An exposed valine on a β-strand marks the binding site on this target, a pyridoxamine 5'-phosphate oxidase family protein from Actinomycetota. All structures and binding effects described here are computed, and none was measured.

The target sequence is: MTARLLSAAECRRLLAEAVVGRVAFTDRALPAIAAVPCRLTPTGDLLLTVPGGSRLAGAMHDAVVAFQVDDLAQGWTVTVVGEVRDVEPAGTGRAEGPGPAADDDAVVVALSIDVLQGQATGPLRQAPR

The starting minibinder, of 86 residues, is: SISFLDLIIRYRRGEVEIDVNGRVHRLDLSGEDEASQIIAAFLLAQALNLHRAFSRGDFSPETIEAFRNLRRALDEAAAEAARRNR

Folding the sequences together gives this model.
């Protein structure tokens, strides 16, 4: 059967359940894909965790990127295009410094949801028993 | 000489048009597989990055090369789509 387009509400529900996704970006003029932890906050902010000092962190700074989560067993994908914004560490107001509450190497960035598209190849299923 | 760059992006519900100097490329973010979806989304992201750069007046050699790369990638994506539909 042809894949069904998901509503924005369905896409946000699936994003809220996701814990990892793939970011597509340009690294020194070449396309690259990296898996990153993700979390959609209750206020609707999509947060990605990237290694600090990495090529990924550098390439994402002040850039528009593509991001995708999926569940192949349940047969859905959700794709986001948006702008990356640095998130300040809690309480410091300073960017790029190590935060006391996080891994010394990890940074959290926010991805605006400028484009949100999803599809499923069948009815959305419940989690396996 | 100066060859100017008219990059127009129109988006609605899973369909994107990227118009590069009058040559229109359609990207389908709702394609049948996840690889096609992320490639289309990536090309859109690159077009948006270039539009932002041009809006700031950035016509550096690096930006122009990125534009050429985007145009090539869009043409290749169109050729790939045509082969699949034959």
């Amino acid at each position: 059967m042809t894949a069904r387009l998901l509503s924005a509400a369905e896409c946000r529900r699936l994003l809220a359940e996701a814990v990892v996704g793939r970011v597509a970006f340009t690294d020194r003029a070449l396309p690259a894909i990296a898996a990153v932890p993700c979390r959609l906050t209750p206020t609707g902010d999509l947060l990605l965790t990237v290694p600090g000092g990495s090529r990924l962190a550098g390439a994402m700074h002040d850039a528009v990127v593509a991001f995708q989560v999926d569940d192949l067993a349940q047969g859905w994908t959700v794709t986001v295009v948006g702008e990356v914004r640095d998130v300040e560490p809690a309480g410091t107001g300073r960017a790029e410094g190590p935060g006391p509450a996080a891994d010394d190497d990890a940074v959290v960035v926010a991805l605006s949801i400028d484009v949100l598209q999803g599809q499923a190849t069948g009815p959305l299923r419940q989690a396996p028993r | 000489s100066i060859s100017f760059l008219d990059l127009i992006i129109r988006y609605r519900r899973g369909e994107v048009e990227i118009d590069v100097n009058g040559r229109v490329h359609r990207l389908d973010l709702s394609g049948e597989d996840e690889a096609s979806q992320i490639i289309a989304a990536f090309l859109l992201a690159q077009a948006l990055n270039l539009h932002r750069a041009f809006s700031r007046g950035d016509f550096s050699p690096e930006t122009i090369e990125a534009f050429r790369n985007l145009r090539r990638a869009l043409d290749e994506a169109a050729a790939e789509a045509a082969r699949r539909n034959r």

The binder's first helix lies across the target's strands, with Ala45, Leu48, Asn49 and Arg52 gathered around that valine, target Val64. Earlier in the helix, binder Ile38 and Phe42 cover target Ala24. Each mutant is compared with the parent sequence, meaning the best design up to that point.

E34P replaces a first-helix glutamate that forms a salt bridge with target Arg22, makes a backbone hydrogen bond to Gln68, and lies against Thr77 and the like-charged Asp70. The mutant comes out ahead in the prediction and becomes the parent sequence. Proline keeps the backbone bond and the Thr77 contact, and binder Ile38 now reaches target Phe67. Relief of the charge repulsion may outweigh the lost salt bridge.

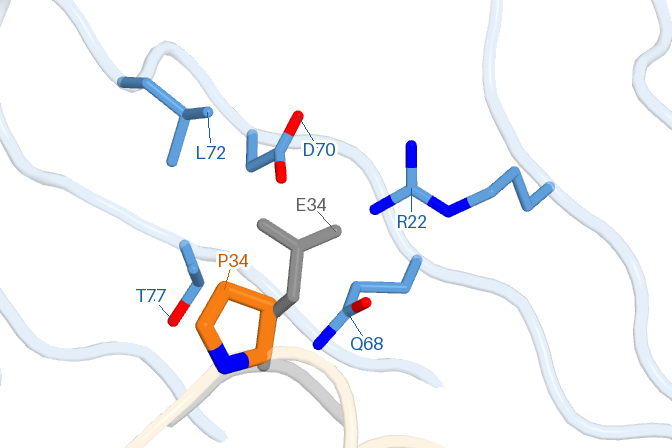
E34P beside target Arg22, Gln68, Asp70 and Thr77, with the old side chain gray, the new one orange and target residues blue. Dashes in these pictures mark polar contacts in a single prediction; only those that persist from model to model count as bonds in the text.

Q37S shortens a binder glutamine that hydrogen-bonds to target Gln68 and Thr77. Predicted binding is reduced. Serine holds the bond to Gln68 but loses Thr77, probably because it is too short to span both.

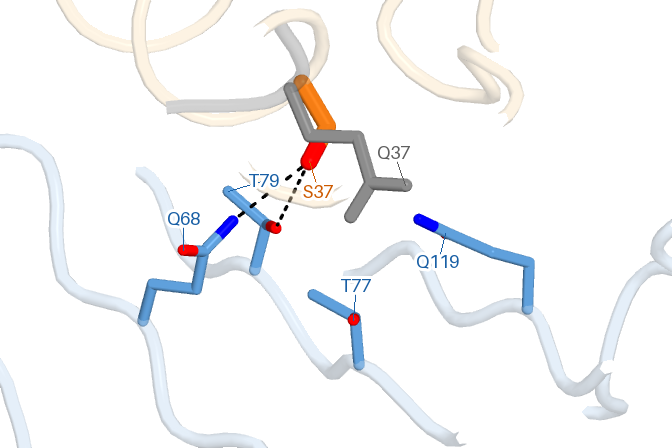
Q37S with target Gln68, Thr77, Thr79 and Gln119.

In the second helix, N69W removes an asparagine that hydrogen-bonds to the backbone of target Ala29. Predicted binding is essentially unchanged, and the swap is not kept. Tryptophan rests on target Pro31 instead, apparently an even trade of a polar contact for a nonpolar one.

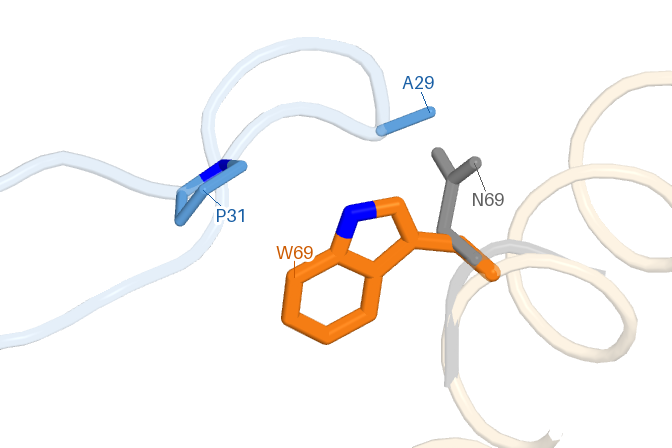
N69W with target Ala29 and Pro31.

A41I enlarges a first-helix alanine that only grazes target Ala66, Thr79 and Val81. This mutant is predicted to bind far worse, and it cannot be placed reliably on the target. The helix probably sits too close to the sheet here to admit a branched side chain.

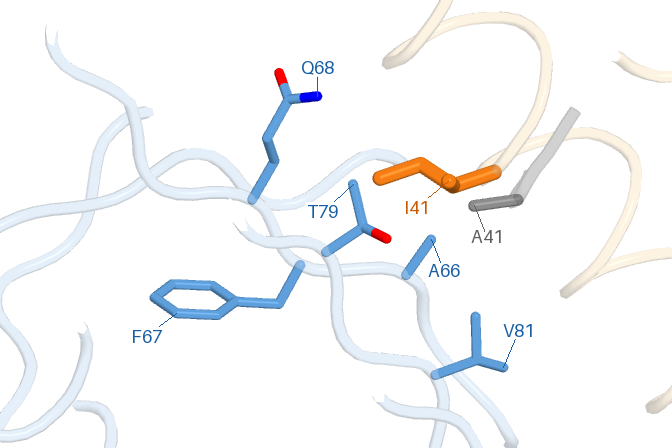
A41I with target Ala66, Thr79 and Val81.

A45G removes the methyl group that the binder sets against target Val64 and Val65. The swap is predicted to impair binding. Glycine makes only faint contact with target Val64 and Val81, so the likely costs are lost packing and a more flexible helix.

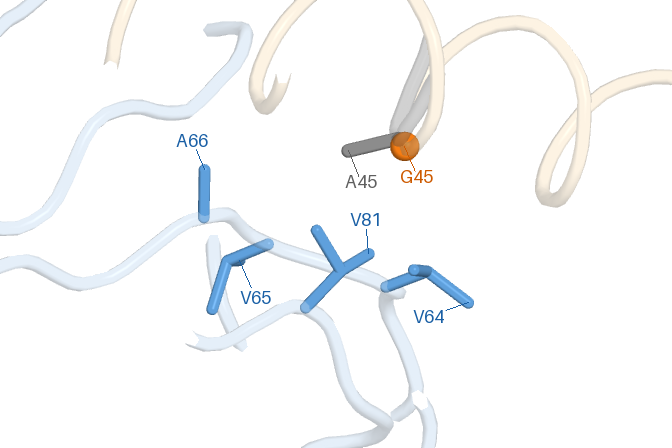
A45G with target Val64, Val65, Ala66 and Val81.

R52T replaces a binder arginine that lies on target Val64 and engages Asp62 through both a salt bridge and a hydrogen bond to its backbone. The mutant comes out far behind in the prediction. No dependable arrangement of the complex emerges, which suggests that arginine's reach and charge help secure this end of the helix.

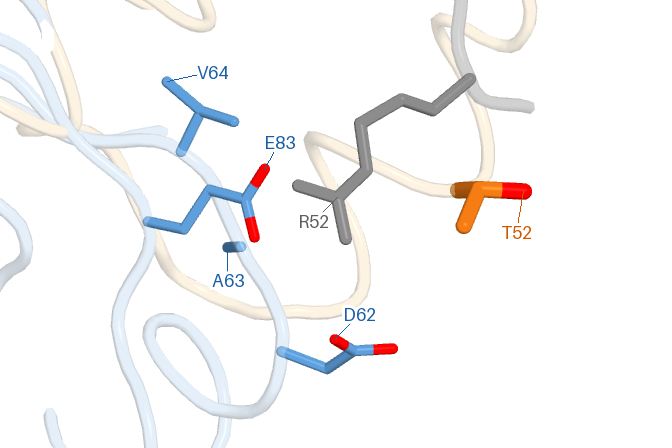
R52T, overlaid on the parent's pose, with target Asp62, Ala63, Val64 and Glu83.

L44I exchanges a binder leucine resting on target Val81 for its isomer. Predicted binding is reduced. Isoleucine still meets Val81, but binder Ile38 loses target Ala66 and Phe67. Branching nearer the backbone may disturb how the helix sits.

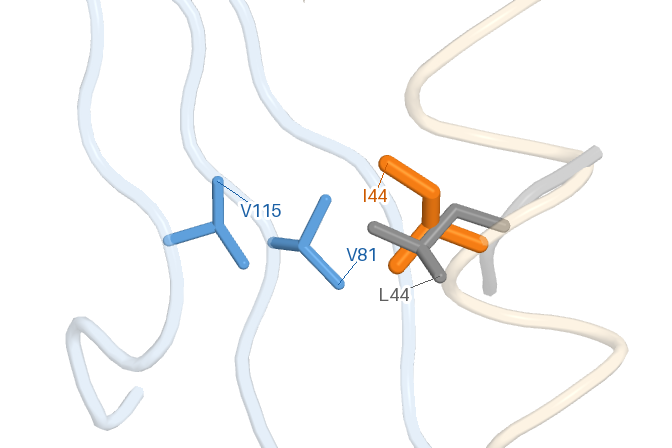
L44I with target Val81 and Val115.

L44K puts a charged residue in place of the same leucine over target Val81. The mutant is predicted to bind worse. Lysine finds no lasting partner, and binder Gln37 shifts a hydrogen bond from target Gln68 to Thr79. Together, these two mutants suggest that both leucine's shape and its nonpolar character matter.

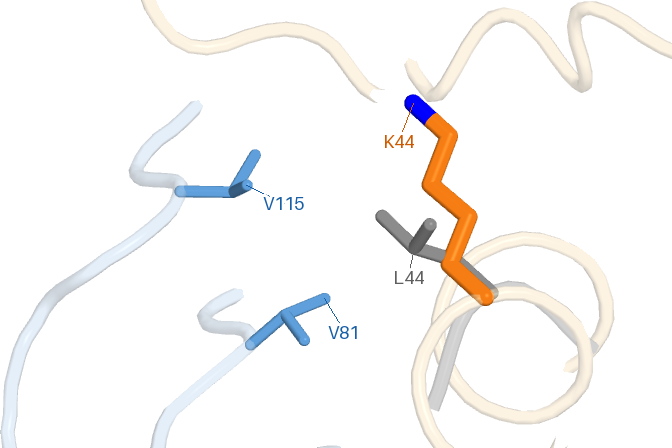
L44K with target Val81 and Val115.

E65V+A66P alters neighboring second-helix residues, each in light contact with target Ala29. The pair is predicted to impair binding. Neither new residue stays in touch with the target. Proline may distort the helix, although its effect cannot be separated from that of the valine.

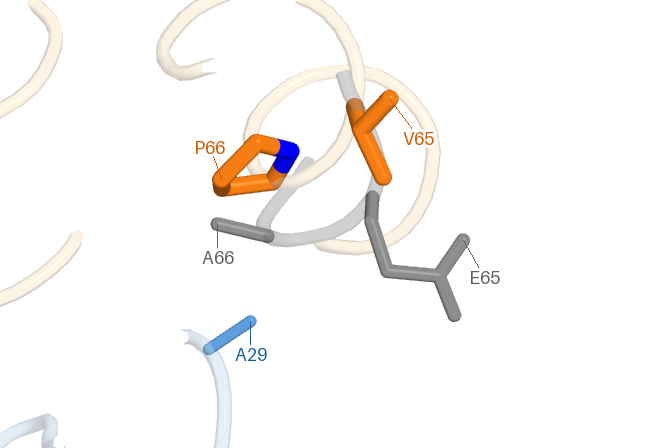
E65V+A66P with target Ala29.

P34N+I38V changes the binder proline that contacts target Gln68 and Thr77, along with the isoleucine covering target Ala24, Ala66, Phe67 and Gln68. Predicted binding is greatly reduced, and the binder's position becomes uncertain. Valine may underfill the patch, or asparagine may lack proline's rigidity; either swap, or both, could be responsible.

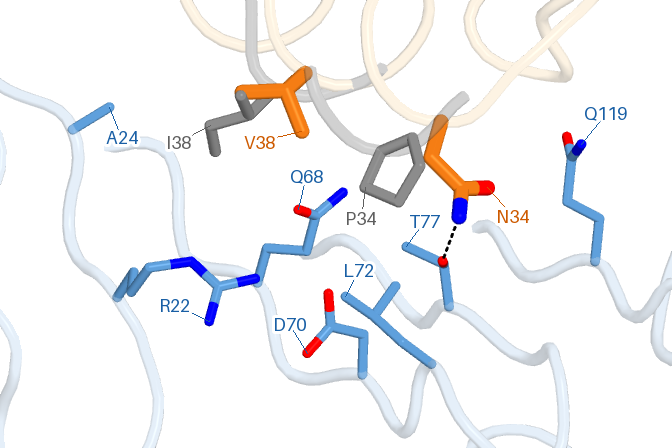
P34N+I38V with target Arg22, Ala24, Gln68, Asp70 and Thr77.

H25Y+I38L pairs a swap at a third-strand histidine, which has no stable target contact, with a different replacement for that isoleucine. This mutant is predicted to bind better, and both swaps enter the parent sequence. Leucine covers target Ala24, Ala66 and Gln68, while the new tyrosine has no steady partner on the target. Binder Tyr11 gains a hydrogen bond to target Gln117, and binder Gln37 loses its bond to Gln68. Leucine may suit the helix better, but neither swap is tested alone.

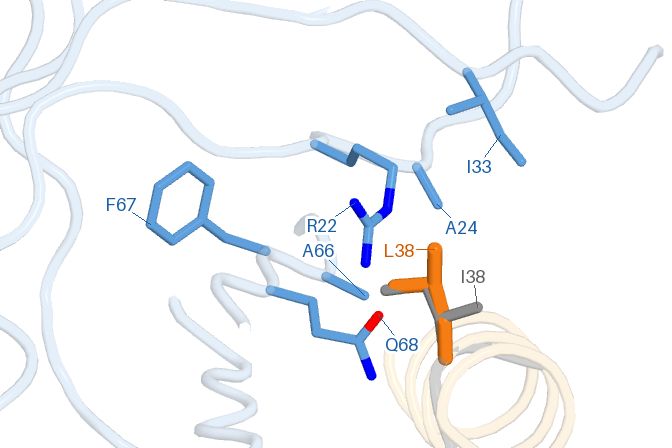
I38L with target Ala24, Ala66, Phe67 and Gln68.

F42Y adds a hydroxyl to the binder ring that lies on target Ala24, Phe25 and Pro31. Predicted binding is improved, and the swap is carried forward. Tyrosine preserves those contacts and also touches and hydrogen-bonds to target Thr26. The gain plausibly comes from reaching a polar partner at the edge of the patch without giving up packing.

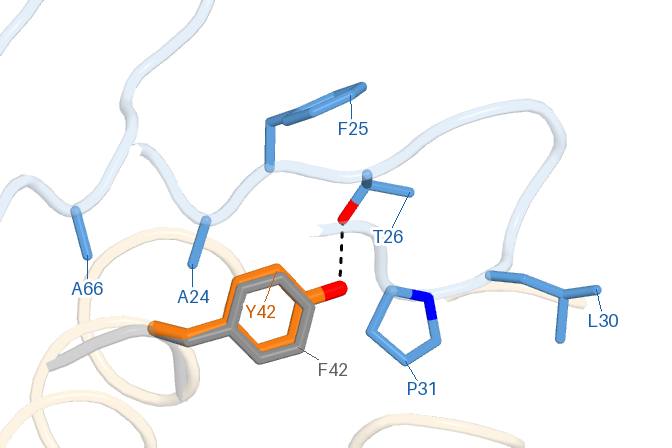
F42Y with target Ala24, Phe25, Thr26 and Pro31.

L38F+A66W enlarges binder Leu38, which sits on target Ala24, Ala66 and Gln68, and the binder's own Ala66, which meets target Ala29. The mutant comes out behind in the prediction. Phenylalanine extends to target Arg22, Val23, Ile33 and Phe67, and tryptophan hydrogen-bonds to Thr26. However, binder Tyr42 and Gln46 no longer pack against Thr26, and binder Gln37 loses its bond to target Thr77. The added bulk may displace contacts more useful than those it creates.

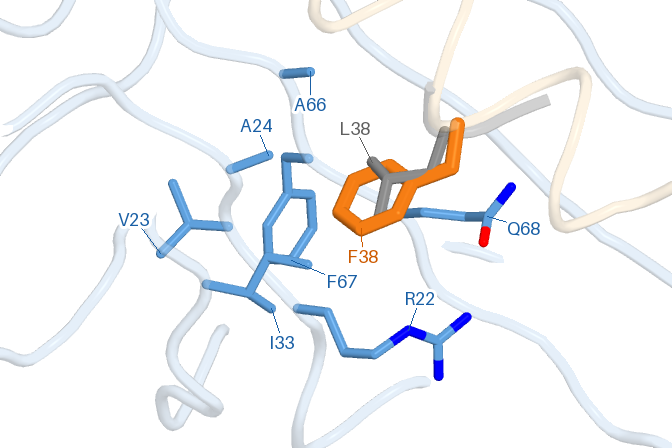
L38F with target Arg22, Ala24, Ile33, Ala66, Phe67 and Gln68.

N49Y replaces a binder asparagine that touches target Val64 and hydrogen-bonds to its backbone. The swap is predicted to impair binding. Tyrosine keeps the packing but not the bond, and binder Glu62 and Glu65 lose their contacts with target Arg28 and Ala29. A small amide probably matches this exposed backbone better than a ring does.

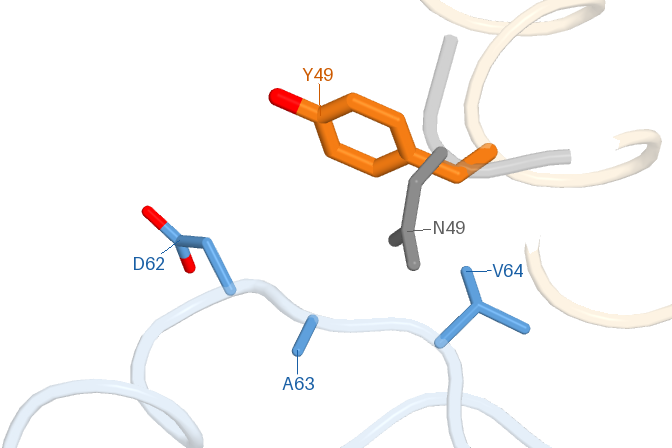
N49Y with target Asp62, Ala63 and Val64.

L29F+A66L changes a binder loop leucine that brushes target Val115, Gln117 and Gln119, plus the binder alanine on target Ala29. Predicted binding is reduced. Phenylalanine settles on Gln117 and the new leucine on Ala29, but binder Gln37 loses its bond to target Thr77, and binder Tyr42 its packing on target Thr26. Either larger residue might nudge the first helix out of place.

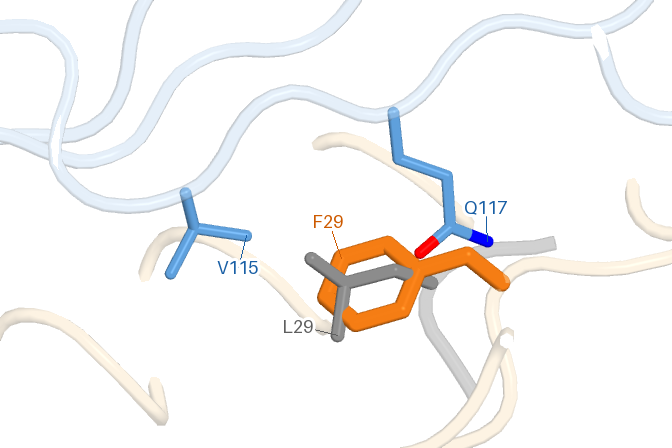
L29F with target Val115 and Gln117.

G14S gives a side chain to a binder loop glycine in glancing contact with target Gln117. The mutant comes out about level in the prediction, so the parent sequence stays. Serine only skims target Leu5 and Gln117, as might be expected of a peripheral position.

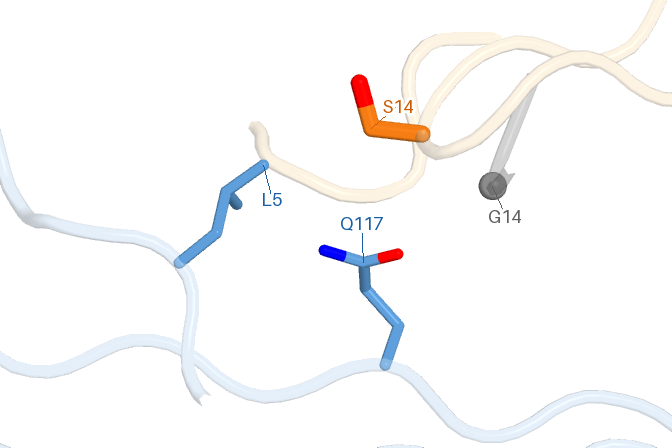
G14S with target Leu5 and Gln117.

G31K replaces a binder loop glycine that makes a backbone hydrogen bond to target Gln119. The mutant is predicted to bind worse. That bond survives, though the one from binder Gln37 to target Thr77 is lost. The local contacts do not explain the result; the loop may need a conformation that glycine adopts more easily.

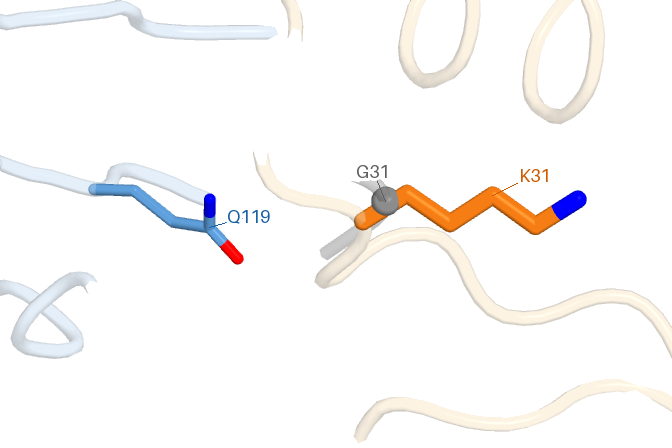
G31K with target Gln119.

The best design overall carries H25Y+E34P+I38L+F42Y. It is predicted to bind far better than the starting design, and its interface is modelled with confidence.

Its sequence is: SISFLDLIIRYRRGEVEIDVNGRVYRLDLSGEDPASQLIAAYLLAQALNLHRAFSRGDFSPETIEAFRNLRRALDEAAAEAARRNR

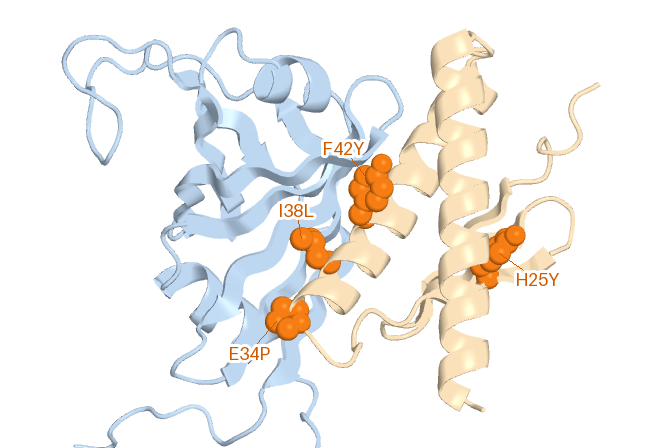
The whole final complex, with the target pale blue, the binder pale orange and side chains that differ from the start as orange spheres.

Against this target, the predictions favor a helix seated closely on the sheet. Its nonpolar face has leucine at binder position 38 over target Ala24 and Ala66 (a swap tested only alongside H25Y), tyrosine at 42 reaching target Thr26, and leucines at 44 and 48 on target Val81 and Val64. Alanine is favored at binder positions 41 and 45, where enlarging the former or trimming the latter reduces predicted binding.

Around that face, the predictions favor binder Gly31 and Pro34 for backbone bonds to target Gln119 and Gln68, binder Gln37 for its reach to target Thr77, binder Asn49 for the backbone of target Val64, and binder Arg52 for target Asp62. They disfavor an acidic side chain beside target Asp70, lysine or isoleucine at binder position 44, and shorter side chains at 37 and 52. Added bulk in the binder's loops or second helix brings no predicted gain in these mutants, even where it creates new contacts.